# Point mutations in a nanobody designed against a Hydrogenophaga integrase

Target, an integrase from Hydrogenophaga (possibly a single domain of it): MNLASRQRPHRTPSVKDVARIRSQLEHSISDCPSDAAQRLRKKIAQTRSPQELWLLRNDAYQLISQQHDQSVAADRINRLIRFFEGWLDPKQLVRIK

Starting nanobody (VHH, numbered sequentially along the chain): QVQLVESGGGLVQAGGSLRLSCAASGFTVISHAMHWYRQAPGKEREWVAAIMPNSSRTHYADSVKGRFTISRDNAKNTVYLQMNSLKPEDTAVYYCNVDVRTEEDYYTWYWGQGTQVTVSA

Folding the sequences together gives this model.
């Protein structure tokens, strides 16, 4: 969680803001060797909204869980939350237990 | 500047062997997951093999398991793909691939230009 007092969900992100989110999500699966991971990378690259990128975290979680375990997957996905803060409703940014 | 340069491809008869090299610069191969991919004419690029960061742990696509071996030489900053028992269906351009941090909170995926492997019947 970012300790900054910024609480502005629903603002419009720039191209750079979206690119940073995409980069972090792609990196989360960079050590997942499979054709499914390559397909997800392609889908992430084509995705332009924070909301849709946030939904793709579910697919990333599955790949990371398969390559490593659920604990590693939860940790990696939870580390993505700070990159979505300010772009989505905070109620959507739930941690994985 | 991150660069990946593949080499070692060529024409070989079925049953033969080739060793591909991926010389890397701008990052260290030991600290990154390194991958080999291949692309046959008219097909999508497919994953072949990977070697994990800071370890000797390796993974292979089912189609190459038991025939291909990925390894790295940290002193030469180079990754290898030893390809044995080659089949005509292994014919493709082979690429190495890595994800490297290029700015704070930003990673860039890099591909080499590839090296052609042709396996004749």
């Amino acid at each position: 969680m970012n300790l900054a007092s910024r609480q502005r969900p629903h603002r419009t992100p720039s191209v750079k803001d979206v690119a940073r989110i995409r980069s972090q999500l792609e990196h989360s699966i960079s050590d997942c060797p499979s054709d499914a991971a390559q397909r997800l990378r392609k889908k992430i690259a084509q995705t332009r909204s924070p909301q849709e990128l946030w939904l793709l975290r579910n697919d990333a979680y599955q790949l990371i869980s398969q390559q490593h375990d659920q604990s590693v997957a939860a940790d990696r996905i939870n580390r993505l939350i700070r990159f979505f803060e300010g772009w989505l409703d905070p109620k959507q940014l739930v941690r994985i237990k | 500047q991150v660069q990946l340069v593949e080499s070692g491809g060529g024409l070989v008869q079925a049953g033969g062997s080739l060793r591909l090299s991926c010389a890397a610069s701008g990052f260290t191969v030991i600290s990154h997951a390194m991958h080999w991919y291949r692309q046959a004419p008219g097909k999508e690029r497919e994953w072949v093999a990977a070697i994990m960061p800071n370890s000797s742990r390796t993974h292979y696509a089912d189609s190459v398991k038991g025939r291909f071996t990925i390894s790295r030489d940290n002193a030469k900053n180079t990754v290898y793909l030893q390809m044995n028992s080659l089949k005509p269906e292994d014919t493709a351009v082979y690429y190495c691939n890595v994800d490297v941090r290029t700015e704070e909170d930003y990673y860039t995926w890099y591909w080499g230009q590839g090296t052609q492997v042709t396996v004749s019947a």

None of these binders was made or assayed; all structures and binding effects are computed predictions.

## 1. Y106F

Incorporating Y106F was predicted to boost affinity. In the starting design, the first parent, this CDR3 tyrosine lay against target helix residues A19, R20 and S23. Phenylalanine kept those contacts, and binder M52 gained one with target D31. The tyrosine hydroxyl had shown no hydrogen bond to the target, so a plain ring may have covered the patch at less cost in shedding water. Y106F was carried forward.

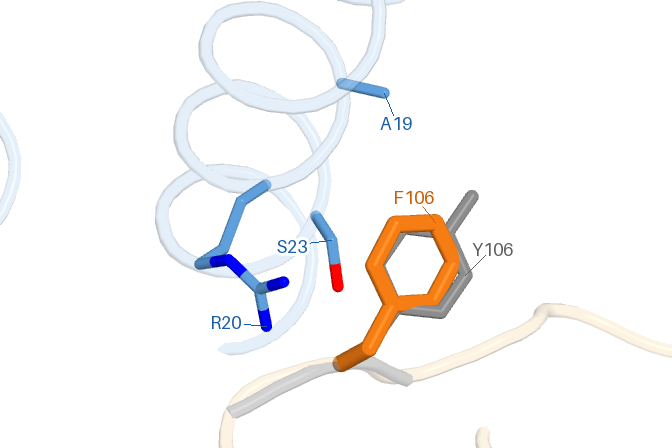
Y106F beside target A19, R20 and S23, with the old side chain in gray, the new one in orange and target residues in blue. Throughout, dashed lines are the polar contacts of just the one model drawn; some don't hold up in repeat predictions, and the text doesn't count them.

## 2. M52R

In terms of predicted binding, M52R was a large step backward from the parent. The CDR2 methionine had rested on target loop residue D31, whereas arginine hydrogen-bonded to the side chain and backbone of target Q67.

Binder H59 lost its own bond to Q67, binder H35 lost contact with target P33, and binder D62 came close to the like-charged target D35. Binder Y37 and W47 gained contacts with target Q38, but the new interactions apparently did not repay the disturbance. M52 was kept.

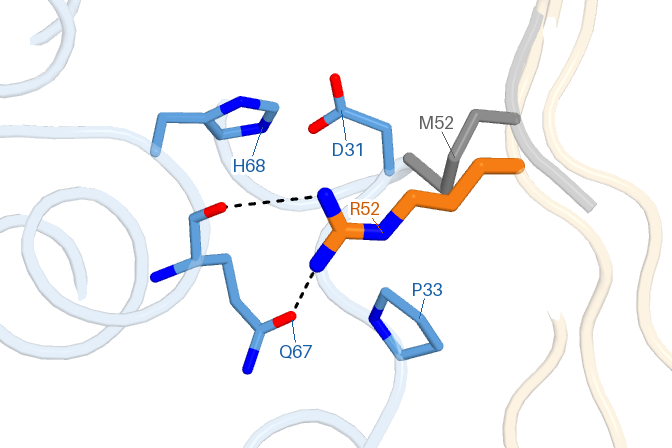
M52R with target D31, P33, Q67 and H68.

## 3. N97L

For the N97L variant, the computed strength of binding shrank sharply. The asparagine, at the base of CDR3, had only grazed target R41, and the leucine variant could not be placed on the target with confidence. So faint a contact did not explain the loss, though a nonpolar side chain may have been a poor neighbor for the charged arginine. N97 stayed.

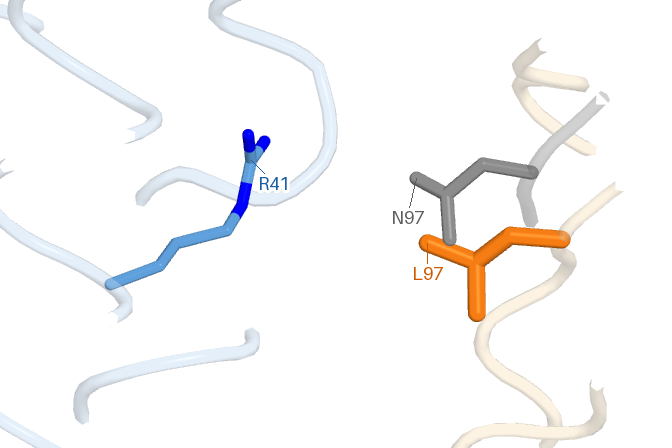
N97L near target R41.

## 4. D99T

With D99T, recognition of the target was predicted to deteriorate badly. The CDR3 aspartate had hydrogen-bonded to target H27 and sat against both H27 and S30, where the target helix gives way to a loop. Threonine yielded no reliable model of the complex. Its shorter reach and branching near the backbone may have kept it from meeting the histidine in the same way. The parent was unchanged.

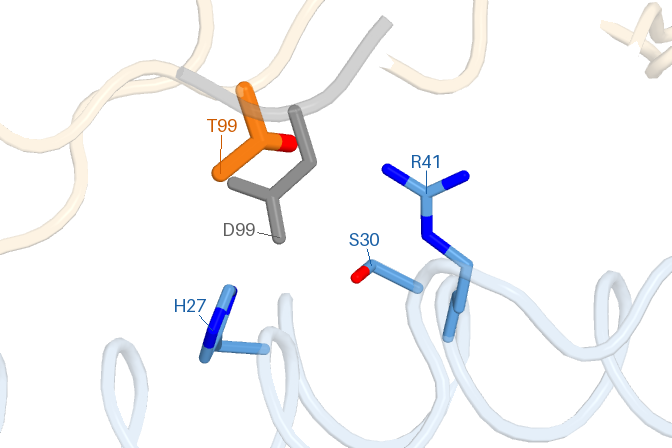
D99T with target H27, S30 and R41.

## 5. D105N

For modelled binding to the target, D105N was harmful. This CDR3 aspartate had formed a salt bridge with target R82, touched target R20 and F83, and hydrogen-bonded through its backbone to target Q24. Asparagine kept the Q24 and F83 contacts, lost R20, and offered R82 only a neutral hydrogen bond. Since the two side chains are nearly the same shape, the missing charge was the likely cause. D105 was retained.

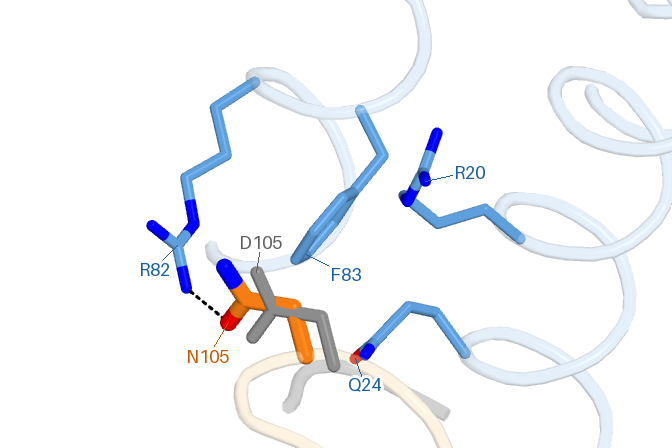
D105N among target R20, Q24, R82 and F83.

## 6. D99Q

Incorporating D99Q was expected to reduce affinity severely. Where the binder's aspartate had bonded to target H27 and touched target S30, glutamine left the binding orientation uncertain. Glutamine can form hydrogen bonds, but its extra methylene may have pushed the polar end too far for this site. The mutation was dropped.

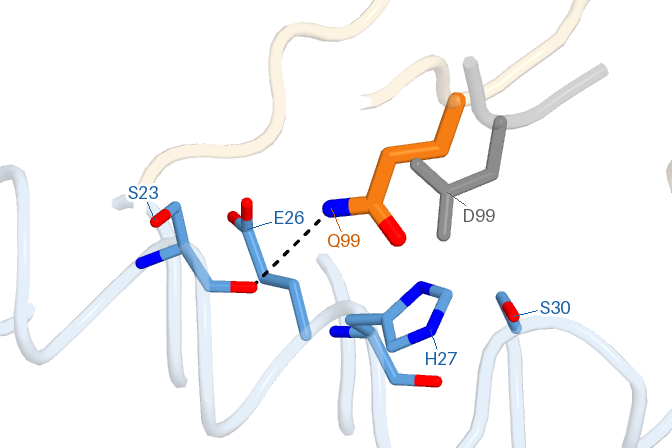
D99Q with target S23, E26, H27 and S30.

## 7. H59L

In terms of computed binding, H59L fell far behind the parent. The CDR2 histidine had leaned on target P33 and hydrogen-bonded to target Q67. No trustworthy complex emerged with leucine, which has neither a flat ring to lay against proline nor a polar group for glutamine. Either absence could have mattered, and this variant did not separate them. H59 remained.

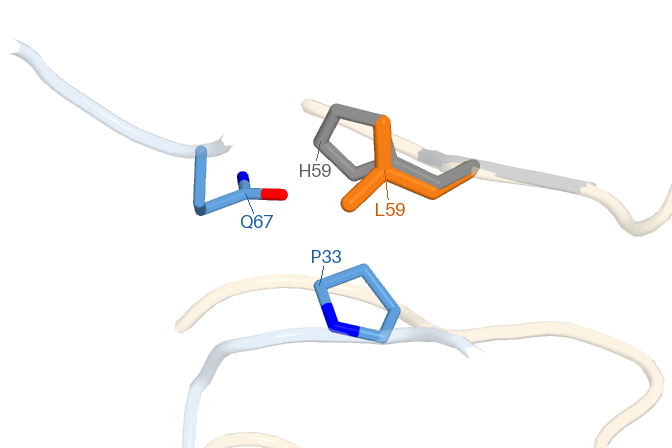
H59L laid onto the parent's pose, with target P33 and Q67.

## 8. D105S

For the D105S variant, the predicted strength of binding dropped steeply. Serine preserved the backbone hydrogen bond to target Q24 and the contacts with target R20 and F83, and binder Y37 gained a hydrogen bond to target Q38. The interaction with target R82, however, disappeared altogether.

Asparagine had at least kept a hydrogen bond to that arginine and had suffered less. The ordering suggested that R82 was best served by a salt bridge, less well by a neutral partner and worst by none. D105 again stayed.

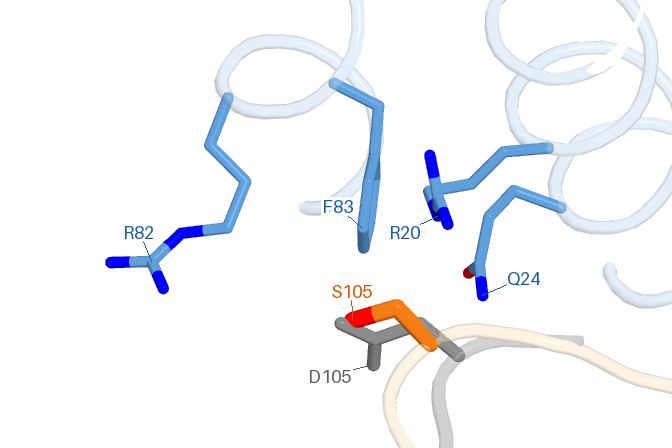
D105S among target R20, Q24, R82 and F83.

## 9. D99N

With D99N, recognition of the target was predicted to improve. Asparagine kept the hydrogen bond to target H27 and the contact with target S30, though it no longer lay as closely against the histidine. Elsewhere, binder Y37 gained a hydrogen bond to target Q38, while binder H35 and A50 lost contact with target P33.

Unlike threonine or glutamine, asparagine preserved the length and shape of aspartate. The site therefore seemed to need that geometry without the charge, which may have been costly to bury near the acidic target E26. D99N was carried forward, making Y106F+D99N the parent.

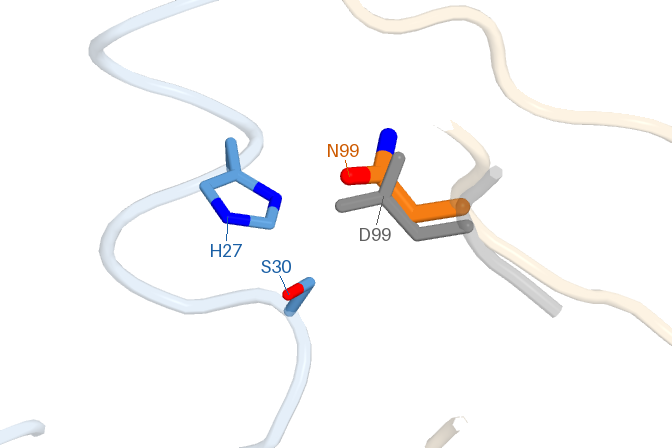
D99N beside target H27 and S30.

## 10. N99R

For predicted binding to the target, N99R was very harmful. The binder's asparagine had fitted against target S30 while bonding to target H27, and arginine gave no dependable placement. A long, positive side chain was probably too large for the spot and may have been repelled by the nearby target R41. This agreed with the narrow size preference seen so far, and N99 was kept.

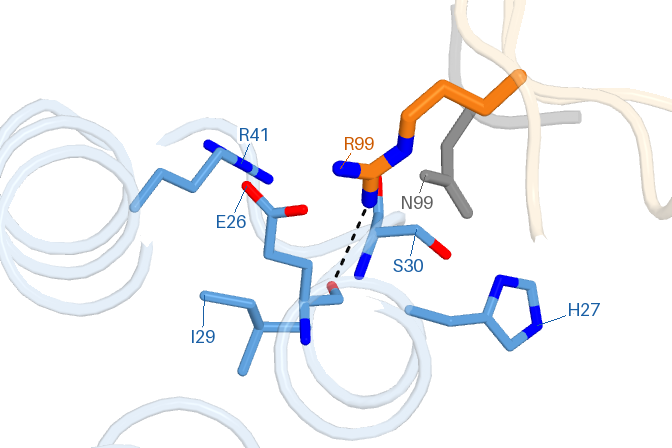
N99R with target E26, H27, I29, S30 and R41.

## 11. Y107S

Incorporating Y107S was predicted to cut affinity heavily. The CDR3 tyrosine had covered target Q24 and H27 while its backbone hydrogen-bonded to target S23. Serine kept that bond and added one to the backbone of S23, but left Q24 and H27 uncovered. The added hydrogen bond appeared to be a poor exchange for a ring lying along the helix. Y107 stayed in the parent.

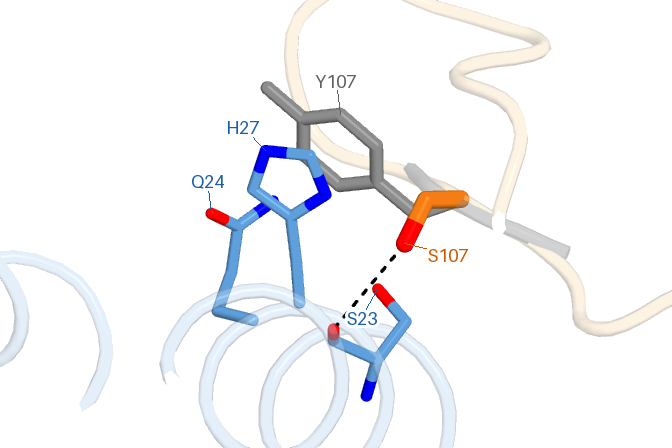
Y107S with target S23, Q24 and H27.

## 12. Y107E

In terms of expected binding, Y107E was a major setback relative to the parent. With glutamate replacing the ring that had covered target Q24 and H27, the complex could not be modelled convincingly. Like serine, glutamate lacks a broad flat surface, and it may also have brought unwelcome negative charge near target E26. The mutation was not kept.

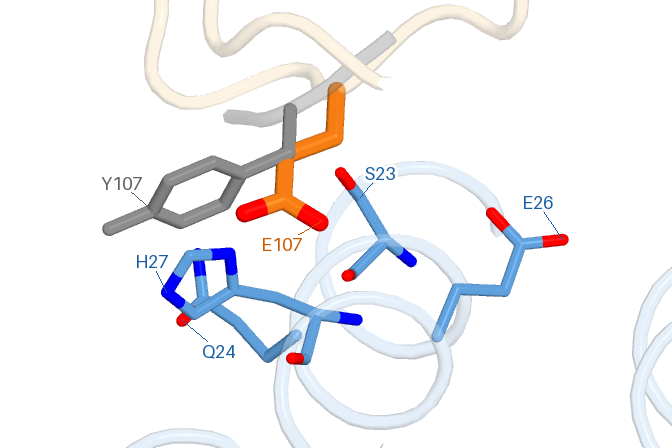
Y107E with target S23, Q24, E26 and H27.

## 13. W109K

For the W109K variant, the modelled strength of binding shrank greatly. The CDR3 tryptophan had spanned target E26, S30 and R41. Lysine only brushed E26 and formed no salt bridge with it, despite the opposite charges.

Neighboring hydrogen bonds vanished too: those that binder Y37 and N97 made to target R41 in this parent, and the one from binder N99 to target H27. The large indole ring thus seemed to support the polar contacts around it as well as making its own. W109 was retained.

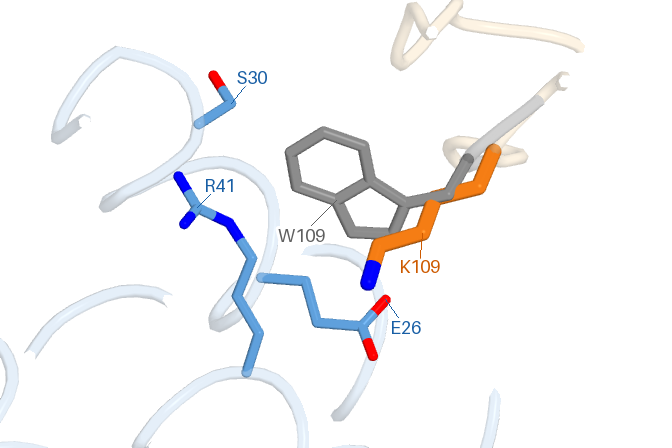
W109K with target E26, S30 and R41.

## 14. Y107F

With Y107F, recognition of the target was predicted to continue essentially unaltered. Phenylalanine reproduced the tyrosine's backbone hydrogen bond to target S23 and its contacts with target Q24 and H27. Taken with the serine and glutamate variants, this suggested that the ring mattered and the hydroxyl was dispensable. Removing it brought no clear gain, unlike at binder position 106, so the parent kept Y107.

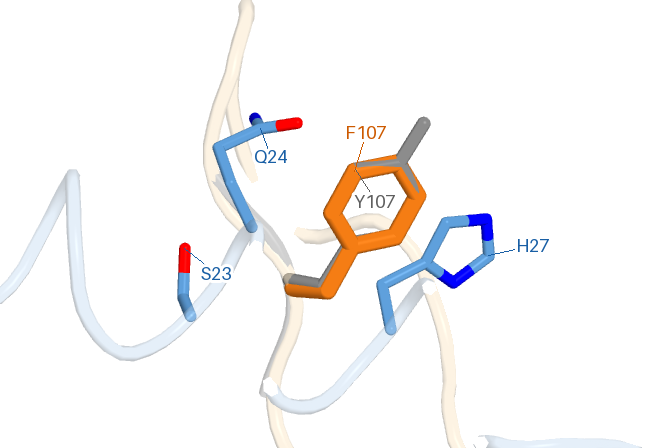
Y107F with target S23, Q24 and H27.

## 15. W109R

For computed binding to the target, W109R was highly damaging. Arginine kept the tryptophan's contacts with target E26 and R41, but lost target S30 and placed its positive charge close to that of R41. Binder N97 lost its hydrogen bond to R41, while binder H35 gained a contact with target D31.

The flat guanidinium group retained more contact than lysine had, yet neither could replace the indole. A patch bearing both an acid and a base seemed better suited to a large neutral ring. W109 stayed.

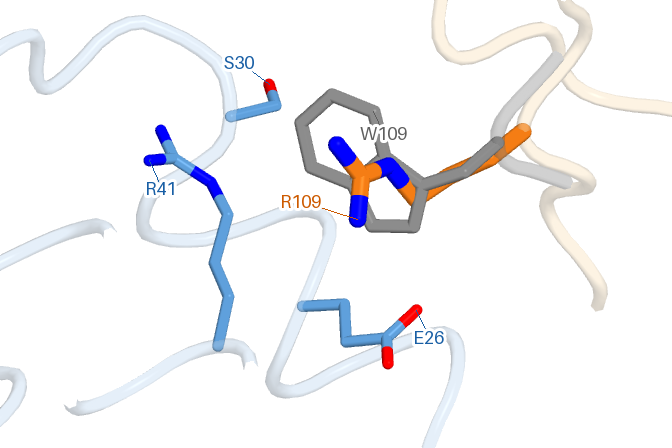
W109R with target E26, S30 and R41.

## 16. D105E

Incorporating D105E was not expected to alter affinity appreciably. Glutamate maintained the salt bridge with target R82, the contact with target F83 and the backbone hydrogen bond to target Q24. The flexible arginine could presumably accommodate the extra length. Charge therefore appeared to matter more than exact size here, the reverse of binder position 99. With no clear gain, D105 was kept.

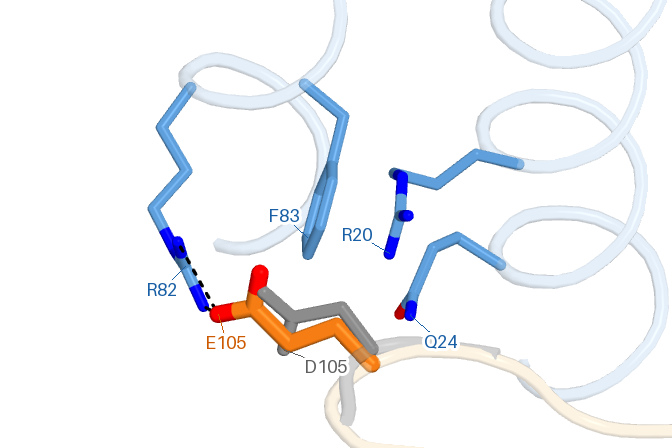
D105E among target R20, Q24, R82 and F83.

## 17. A33I

In terms of predicted binding, A33I was a long step back from the parent. The CDR1 alanine had touched target D31, and isoleucine did the same with no other contact changing, so the contacts did not account for the result. A bulky, branched, nonpolar side chain may have crowded the target loop or shielded the aspartate from water. A33 remained.

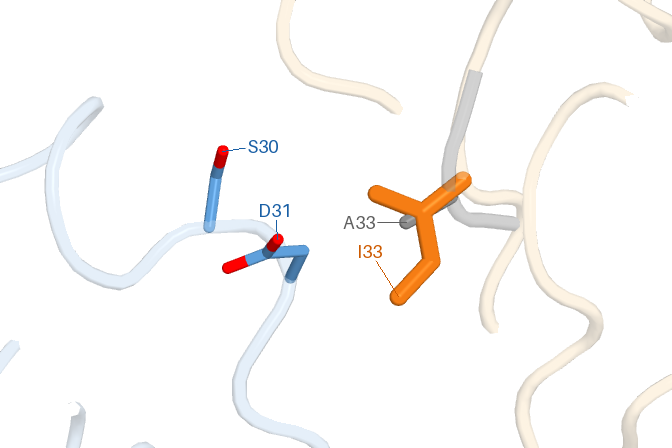
A33I beside target S30 and D31.

## 18. F106W

For the F106W variant, the computed strength of binding fell drastically. Phenylalanine had fitted against target A19, R20 and S23, but tryptophan produced no credible arrangement of the two proteins. Of the rings tried at this position, the smallest had done best and the largest worst, which suggested limited room on this part of the helix. F106 was kept.

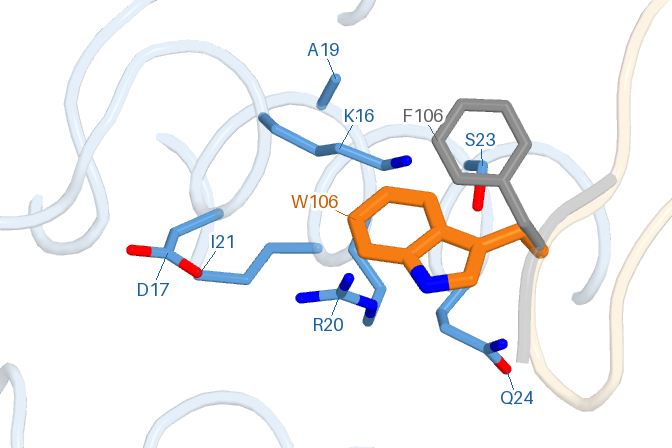
F106W laid onto the parent's pose, with target K16, D17, A19, R20, I21, S23 and Q24.

## The final design

The best design was Y106F+D99N. It was predicted to bind far better than the starting nanobody, and its interface was modelled with confidence.

Final sequence: QVQLVESGGGLVQAGGSLRLSCAASGFTVISHAMHWYRQAPGKEREWVAAIMPNSSRTHYADSVKGRFTISRDNAKNTVYLQMNSLKPEDTAVYYCNVNVRTEEDFYTWYWGQGTQVTVSA

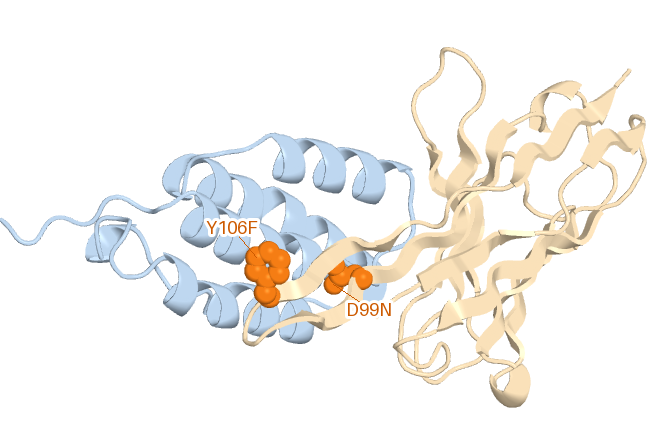
The final complex, with the target in pale blue, the binder in pale orange and the side chains that differ from the start as orange spheres.

## What this target wants from a binder

The predictions favored a CDR3 that laid aromatic rings along the target from A19 to S30. Binder position 106 did best with phenylalanine against target A19, R20 and S23. Position 107 accepted tyrosine or phenylalanine over target Q24 and H27, and position 109 favored tryptophan across target E26, S30 and R41.

The polar CDR3 positions had distinct preferences. Binder position 99 favored the length of aspartate or asparagine for bonding to target H27, with neutral asparagine ahead. Position 105 favored an acid of either length opposite target R82. Asparagine, which bonded to target R41 in the final model, was preferred to leucine at 97.

Around target D31 and P33, the models favored keeping a small alanine at binder position 33, methionine at 52 and histidine at 59, although only one alternative was tried for each. Binder H35, Y37, E44 and W47 also met the target, including a salt bridge from E44 to target K42, but were never varied.

The predictions argued against added bulk at binder positions 33, 99 and 106, threonine at 99, leucine at 59 or 97, and positive charge at 52, 99 or 109. They also disfavored removing the acid at 105 or the ring at 107. New hydrogen bonds did not make up for a lost ring or salt bridge, and both predicted gains came from small changes that preserved the shape of a side chain already in contact with the target.